# Mutating a minibinder against a Burkholderiales copper-binding protein

The binder covers a surface formed mostly by β-strands on a copper-binding protein from Burkholderiales. Valine, leucine and alanine side chains lie there among threonines, serines and several charged residues. All structures and binding effects described here come from computation, and none has been measured.

Target sequence: MKHLITVAGLAIYCLGMNPVQAHGNAKPQHGGIVQKANDLSFELVVQADGATIYMMDHDKPMATKGITGKLTVLQGTKKSEADIKEGGDNTLRVMGVNLGKGDKLVAALSNVNGKSMTVRFTIK

Starting minibinder, 68 residues: DPDYSEEVQFFVFAAVSMALSQPSSRRALRRMFRDMAKDYPGDDYDEEGLEDAFRYFLRRLRRARRAQ

Predicted structure:
């Protein structure tokens, strides 16, 4: 009984972005990549040595105080990680990574309305 | 690990990184893992596959803790 999918086929399928699904449901406000999860909106903006993630709850900024997490990055077969910290106001801040086109990211967050969650990004 | 796709391995890597950053009971780890798996778009897991992935996560977490 197979409950898991083989790497090569699934990776290609997950990277094959349908135009409708790749947009998500919100337009970027900071020139970043917007993804929705758990009725929240996350906009990731790449910076020289990391990223800033802006959180929104139904078109309102959501305070990030107390939220922590890990950003994991896949560049080809290379995996790396960096801490996600509150950045003030509605922002989360990640430092110590160089993000580039084609990178696959998972933001794993703690203490988001009392729950853990993930948000996936692919850098364009 | 040949039994798991690269996407599953990457997800489990993320979950282990999260678990190492804070102490958690086994019940809390299961809740965390299942919450993370629910938000991981594009995955098609039934209950048996999700539980198998959780056992894989625990093995990798144990290995990571020994390496600390």

The binder's first helix lays Phe10, Phe13, Ala14 and Met18 across the strands bearing target Thr72 and Val106. Its second helix runs along target Ser116 to Arg120. Each variant is made from, and compared with, the best design so far, called the parent.

## F13W, M18F and Y45F

Binder Phe13 rests on target Thr72 and Lys79, binder Met18 covers target Ala108 to Ser110, and binder Tyr45 grazes target His3 from a loop. With these mutations in place, predicted binding is far weaker than for the parent. No reliable binding mode emerges. The larger rings may crowd the strands, but their effects cannot be separated.

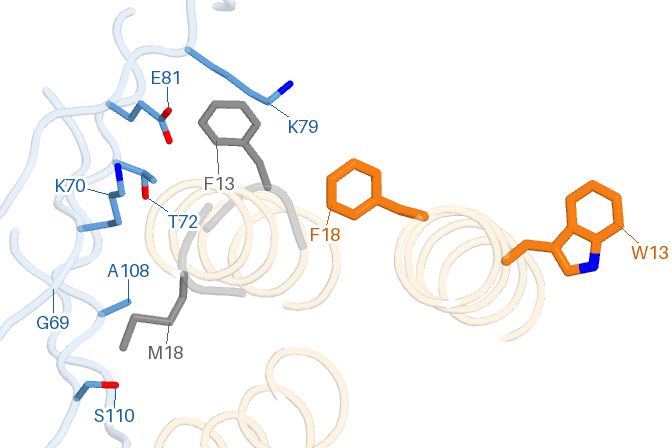
F13W and M18F overlaid on the parent pose near target Thr72, Lys79 and Ala108, with old side chains gray, new ones orange and target residues blue. Each close-up shows one of several predicted models, with close polar atoms joined by dashes; the text follows the consensus of the predictions, so the two can differ.

## Q9H

Binder Gln9, in the first helix, makes no lasting contact with the target. The affinity prediction for Q9H is a steep decline from the parent. The binder's placement becomes uncertain, which the contacts do not explain.

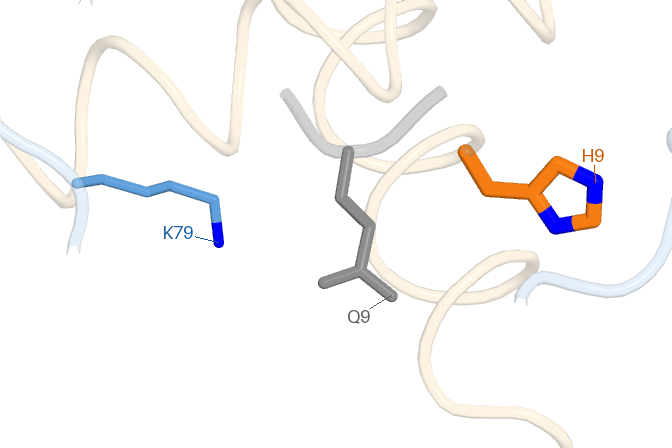
Q9H overlaid on the parent pose near target Lys79.

## F10Y

Binder Phe10 covers target Thr72 to Leu74 and Lys104 to Val106. Under F10Y, computed affinity drops sharply. No dependable pose is found, perhaps because the added hydroxyl is costly to bury against this largely nonpolar patch.

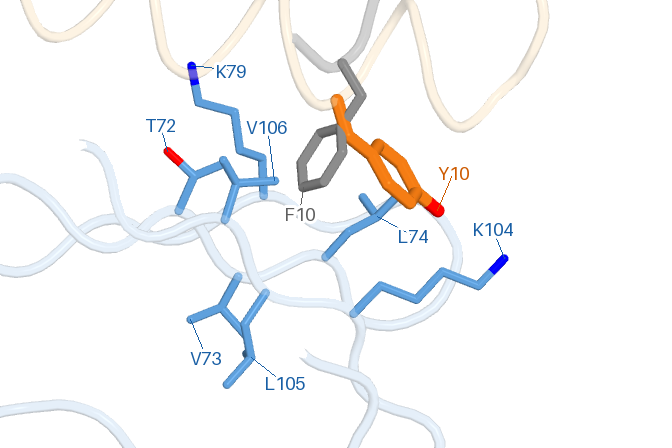
F10Y beside target Thr72, Leu74, Lys104 and Val106.

## E6Q, F13Y and D39Y

Binder Glu6 has no steady partner, binder Phe13 touches target Thr72 and Lys79, and binder Asp39 meets target Met117 and Thr118. With all three mutations in place, modelled binding is about the same as for the parent, which is retained.

In a shifted pose, binder Tyr39 also reaches target Ala37 and hydrogen bonds to target Asn38. Binder Tyr13 loses target Lys79, and binder Met36 loses its backbone hydrogen bond to target Thr118. Gains and losses may cancel.

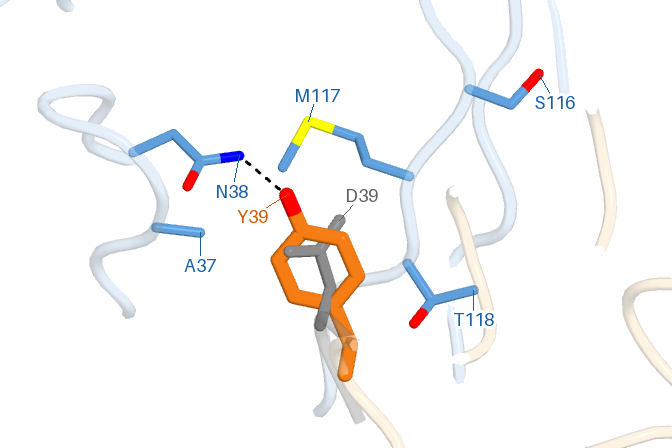
D39Y beside target Ala37, Asn38, Met117 and Thr118.

## D39S

Binder Asp39, in the second helix, lies against target Met117 and Thr118 without hydrogen bonding to them. The prediction for D39S is a large improvement in affinity, and this variant becomes the parent.

Binder Ser39 stays against target Met117 and hydrogen bonds to both the backbone and side chain of target Thr118. A small, neutral hydroxyl probably fits closely against this strand without the cost of stripping water from a carboxylate.

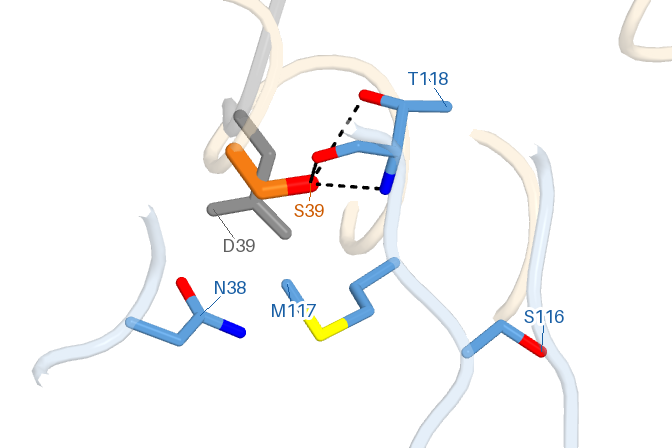
D39S beside target Met117 and Thr118.

## M18L

Binder Met18 extends over target Ala108, Leu109 and Ser110. Under M18L, predicted affinity falls steeply. The complex is poorly defined, suggesting that branched leucine cannot reproduce the fit of flexible methionine in this parent.

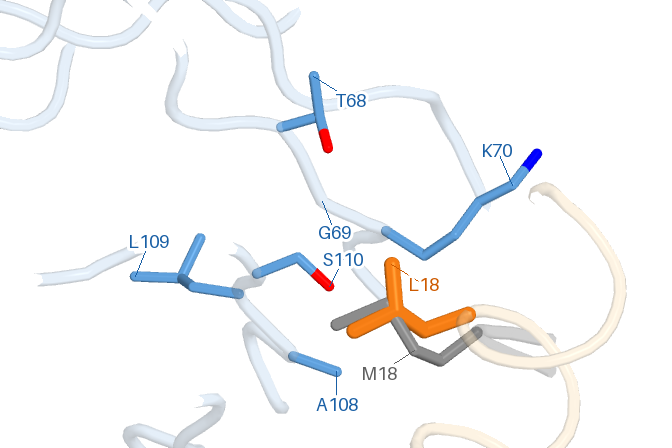
M18L beside target Ala108, Leu109 and Ser110.

## F13L, A14G and Y40F

Binder Phe13 and Ala14 both touch target Thr72, while binder Tyr40 contacts target Val106 and hydrogen bonds to target Thr118 and Arg120. With these mutations, binding is expected to be much weaker. No credible pose results. Glycine may destabilize the helix, and losing a ring or hydroxyl could also contribute.

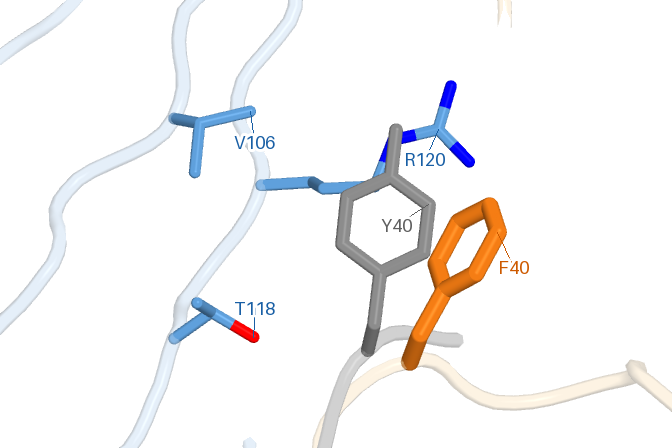
Y40F overlaid on the parent pose near target Val106, Thr118 and Arg120.

## F10W, A14L and D35N

Binder Phe10 and Ala14 share target Thr72 and Val106, and binder Asp35 touches target Ser116. The computed result is a large decline in affinity. The binder has no clear placement, possibly because two enlarged side chains on one helical face hold it off the strands.

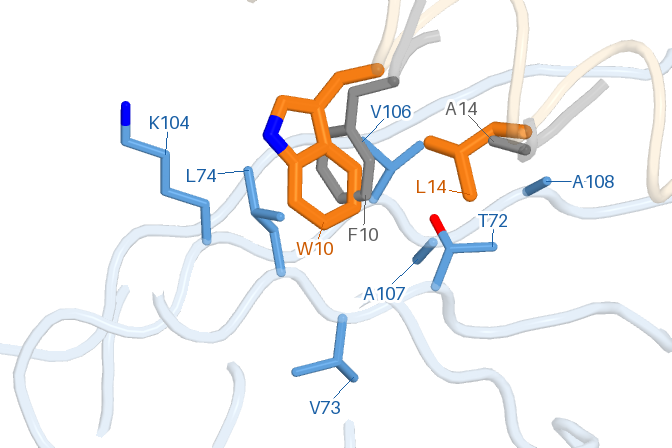
F10W and A14L overlaid on the parent pose near target Thr72, Leu74 and Val106.

## F13Y

Binder Phe13 leans on target Thr72 and Lys79. Under F13Y alone, modelled affinity goes far down. No trustworthy pose shows why the hydroxyl is so costly here, although the earlier combination containing it held steady.

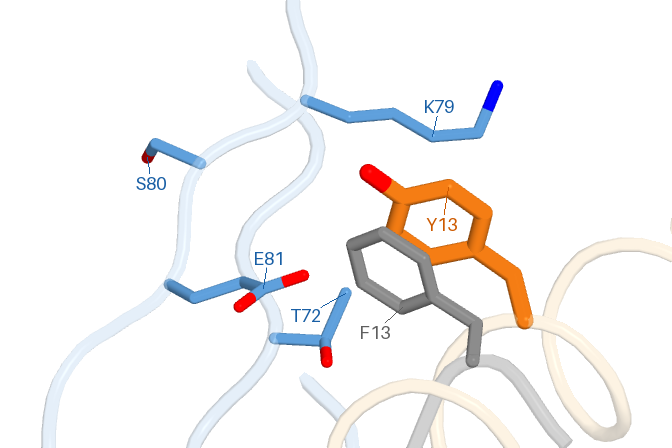
F13Y beside target Thr72, Lys79 and Glu81.

## F10W, D35E and M36K

Binder Phe10 covers the patch around target Leu74, and binder Asp35 meets target Ser116. Binder Met36 lies along target Met117 and Thr118, with a backbone hydrogen bond to the latter. With these mutations in place, predicted binding is far weaker. The pose is unresolved, and either added bulk or a partly buried lysine charge could be responsible.

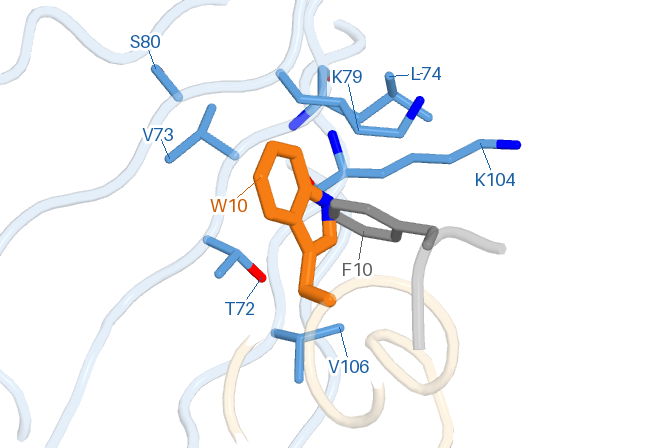
F10W overlaid on the parent pose near target Leu74, Lys104 and Val106.

## A14I

Binder Ala14 sits against target Thr72 and Val106. The affinity prediction for A14I is a decline from the parent. Binder Ile14 keeps only target Val106, and the pose shifts so that binder Phe10 loses target Val73, Leu74 and Lys104. Despite new contacts elsewhere, the branched side chain seems to pry the helix from this patch.

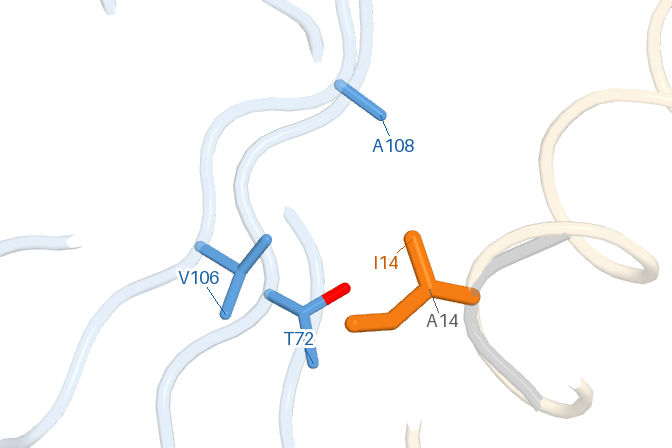
A14I near target Thr72, Val106 and Ala108, with the parent overlaid on the new pose.

## M18E

Binder Met18 supplies a nonpolar contact to target Ala108 through Ser110. Under M18E, expected affinity drops greatly. No convincing complex forms, plausibly because those target residues offer no positive charge to offset a carboxylate.

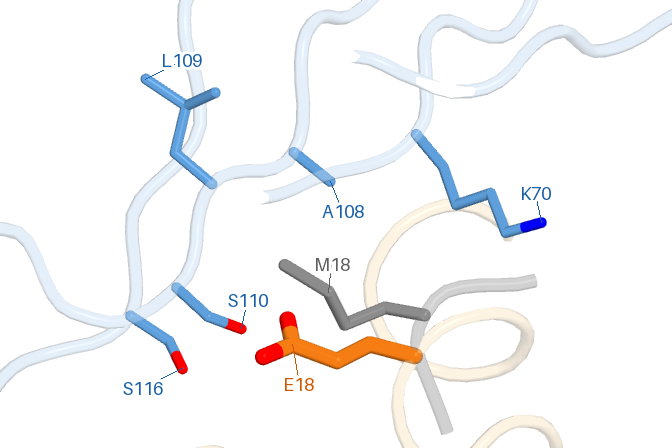
M18E overlaid on the parent pose near target Ala108, Leu109 and Ser110.

## F10L

Binder Phe10 spans target Thr72 to Leu74, Lys79, Lys104 and Val106. With F10L in place, predicted binding is far stronger, and the new parent carries both D39S and F10L.

Binder Leu10 touches just target Leu74 and Val106. The pose shifts, bringing binder Glu6 against target Leu74 and into a salt bridge with target Lys104. A smaller hydrophobic residue may let the helix settle better, consistent with the poor predictions for variants carrying tyrosine or tryptophan here.

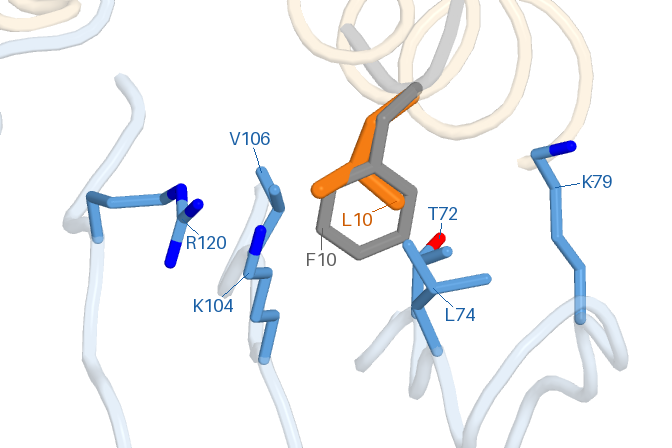
F10L near target Leu74, Lys104 and Val106, with the parent overlaid on the new pose.

## D35E

Binder Asp35 contacts target Ser116. The computed effect of D35E is a large decline in affinity. Binder Glu35 reaches target Lys115 and hydrogen bonds to the backbone of target Ser116, but the pose moves. Binder Met36 loses its backbone hydrogen bond to target Thr118, and binder Phe13 and Tyr40 leave target Thr72 and Val106, respectively. These losses probably outweigh the local gain.

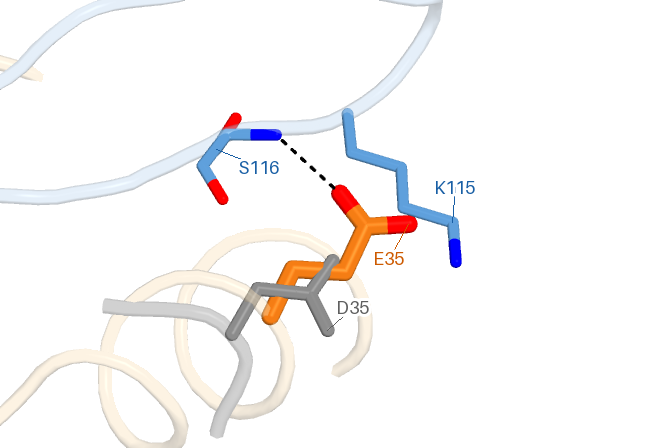
D35E beside target Lys115 and Ser116.

## F13Y in the Leu10 parent

Binder Phe13 still rests on target Thr72 and Lys79. Under F13Y, predicted affinity falls sharply. Tyrosine keeps both partners, but a shift separates binder Leu10 from target Leu74 and breaks the backbone hydrogen bond between binder Met36 and target Thr118. The cost thus appears to arise away from the mutation.

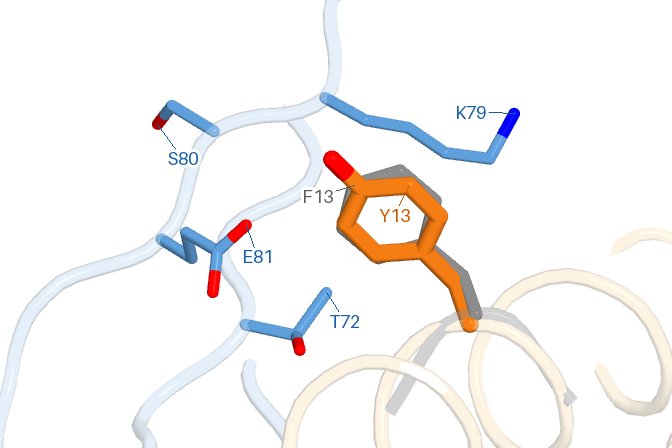
F13Y beside target Thr72, Lys79, Ser80 and Glu81.

## F13Y, M18L and P41F

Binder Phe13 touches target Thr72 and Lys79; binder Met18 covers target Gly69, Lys70 and Ala108 to Ser110; and binder Pro41 meets target Arg120. With these mutations in place, modelled binding is stronger than for the parent, and all three are kept.

Binder Tyr13 retains both partners, binder Leu18 touches only target Gly69 and Ala108, and binder Phe41 reaches Met17 in a target loop. The pose shifts, and binder Glu6 loses target Leu74 and Lys104. The new aromatic contact may compensate, or the shift may accommodate two mutations that were unfavorable singly. No variant isolates P41F.

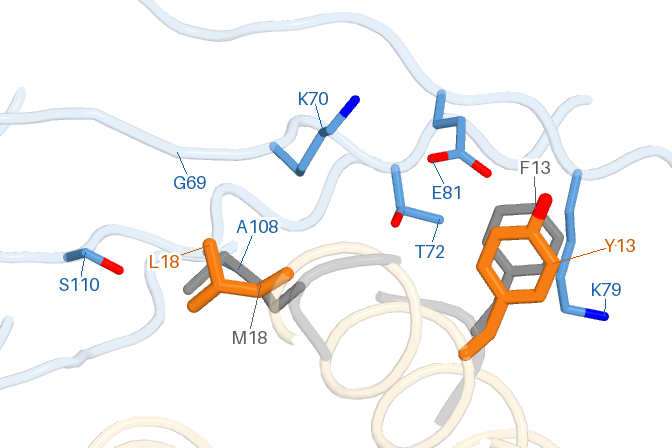
M18L and F13Y beside target Gly69, Thr72, Lys79 and Ala108.

## The final design

The best design carries F10L, F13Y, M18L, D39S and P41F. It is predicted to bind far more strongly than the starting design, through a confidently modelled interface.

Final sequence: DPDYSEEVQLFVYAAVSLALSQPSSRRALRRMFRDMAKSYFGDDYDEEGLEDAFRYFLRRLRRARRAQ

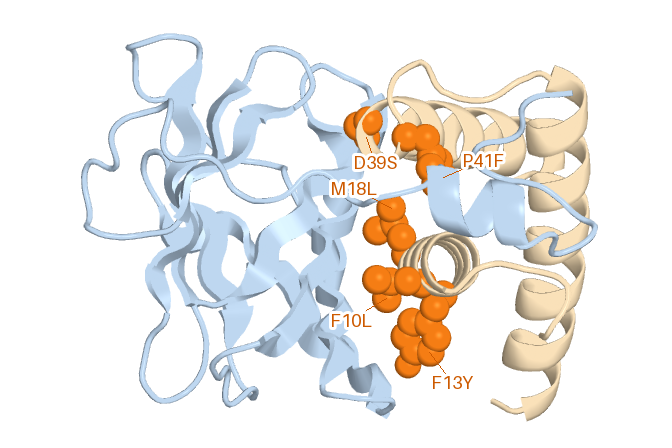
The final complex, with the target pale blue, the binder pale orange and side chains that differ from the start as orange spheres.

## What this target wants from a binder

On the binder's first helix, the predictions favor modest hydrophobic side chains over target Leu74 and Val106: leucine rather than an aromatic residue at position 10, and alanine rather than isoleucine at 14. Positions 13 and 18 supply aromatic and nonpolar contacts, but tyrosine and leucine there are favored only together with Phe41. Binder Glu7 forms a salt bridge with target Arg120, and binder Ser17 hydrogen bonds to target Glu81, though neither is tested by mutation.

On the second helix, the predictions favor a small hydroxyl at position 39, which joins binder Met36 and Tyr40 in hydrogen bonding to target Thr118. They disfavor extra bulk at binder positions 10 and 14, glutamate at 18 or 35, histidine at 9, and local gains that pull either helix off its strand contacts.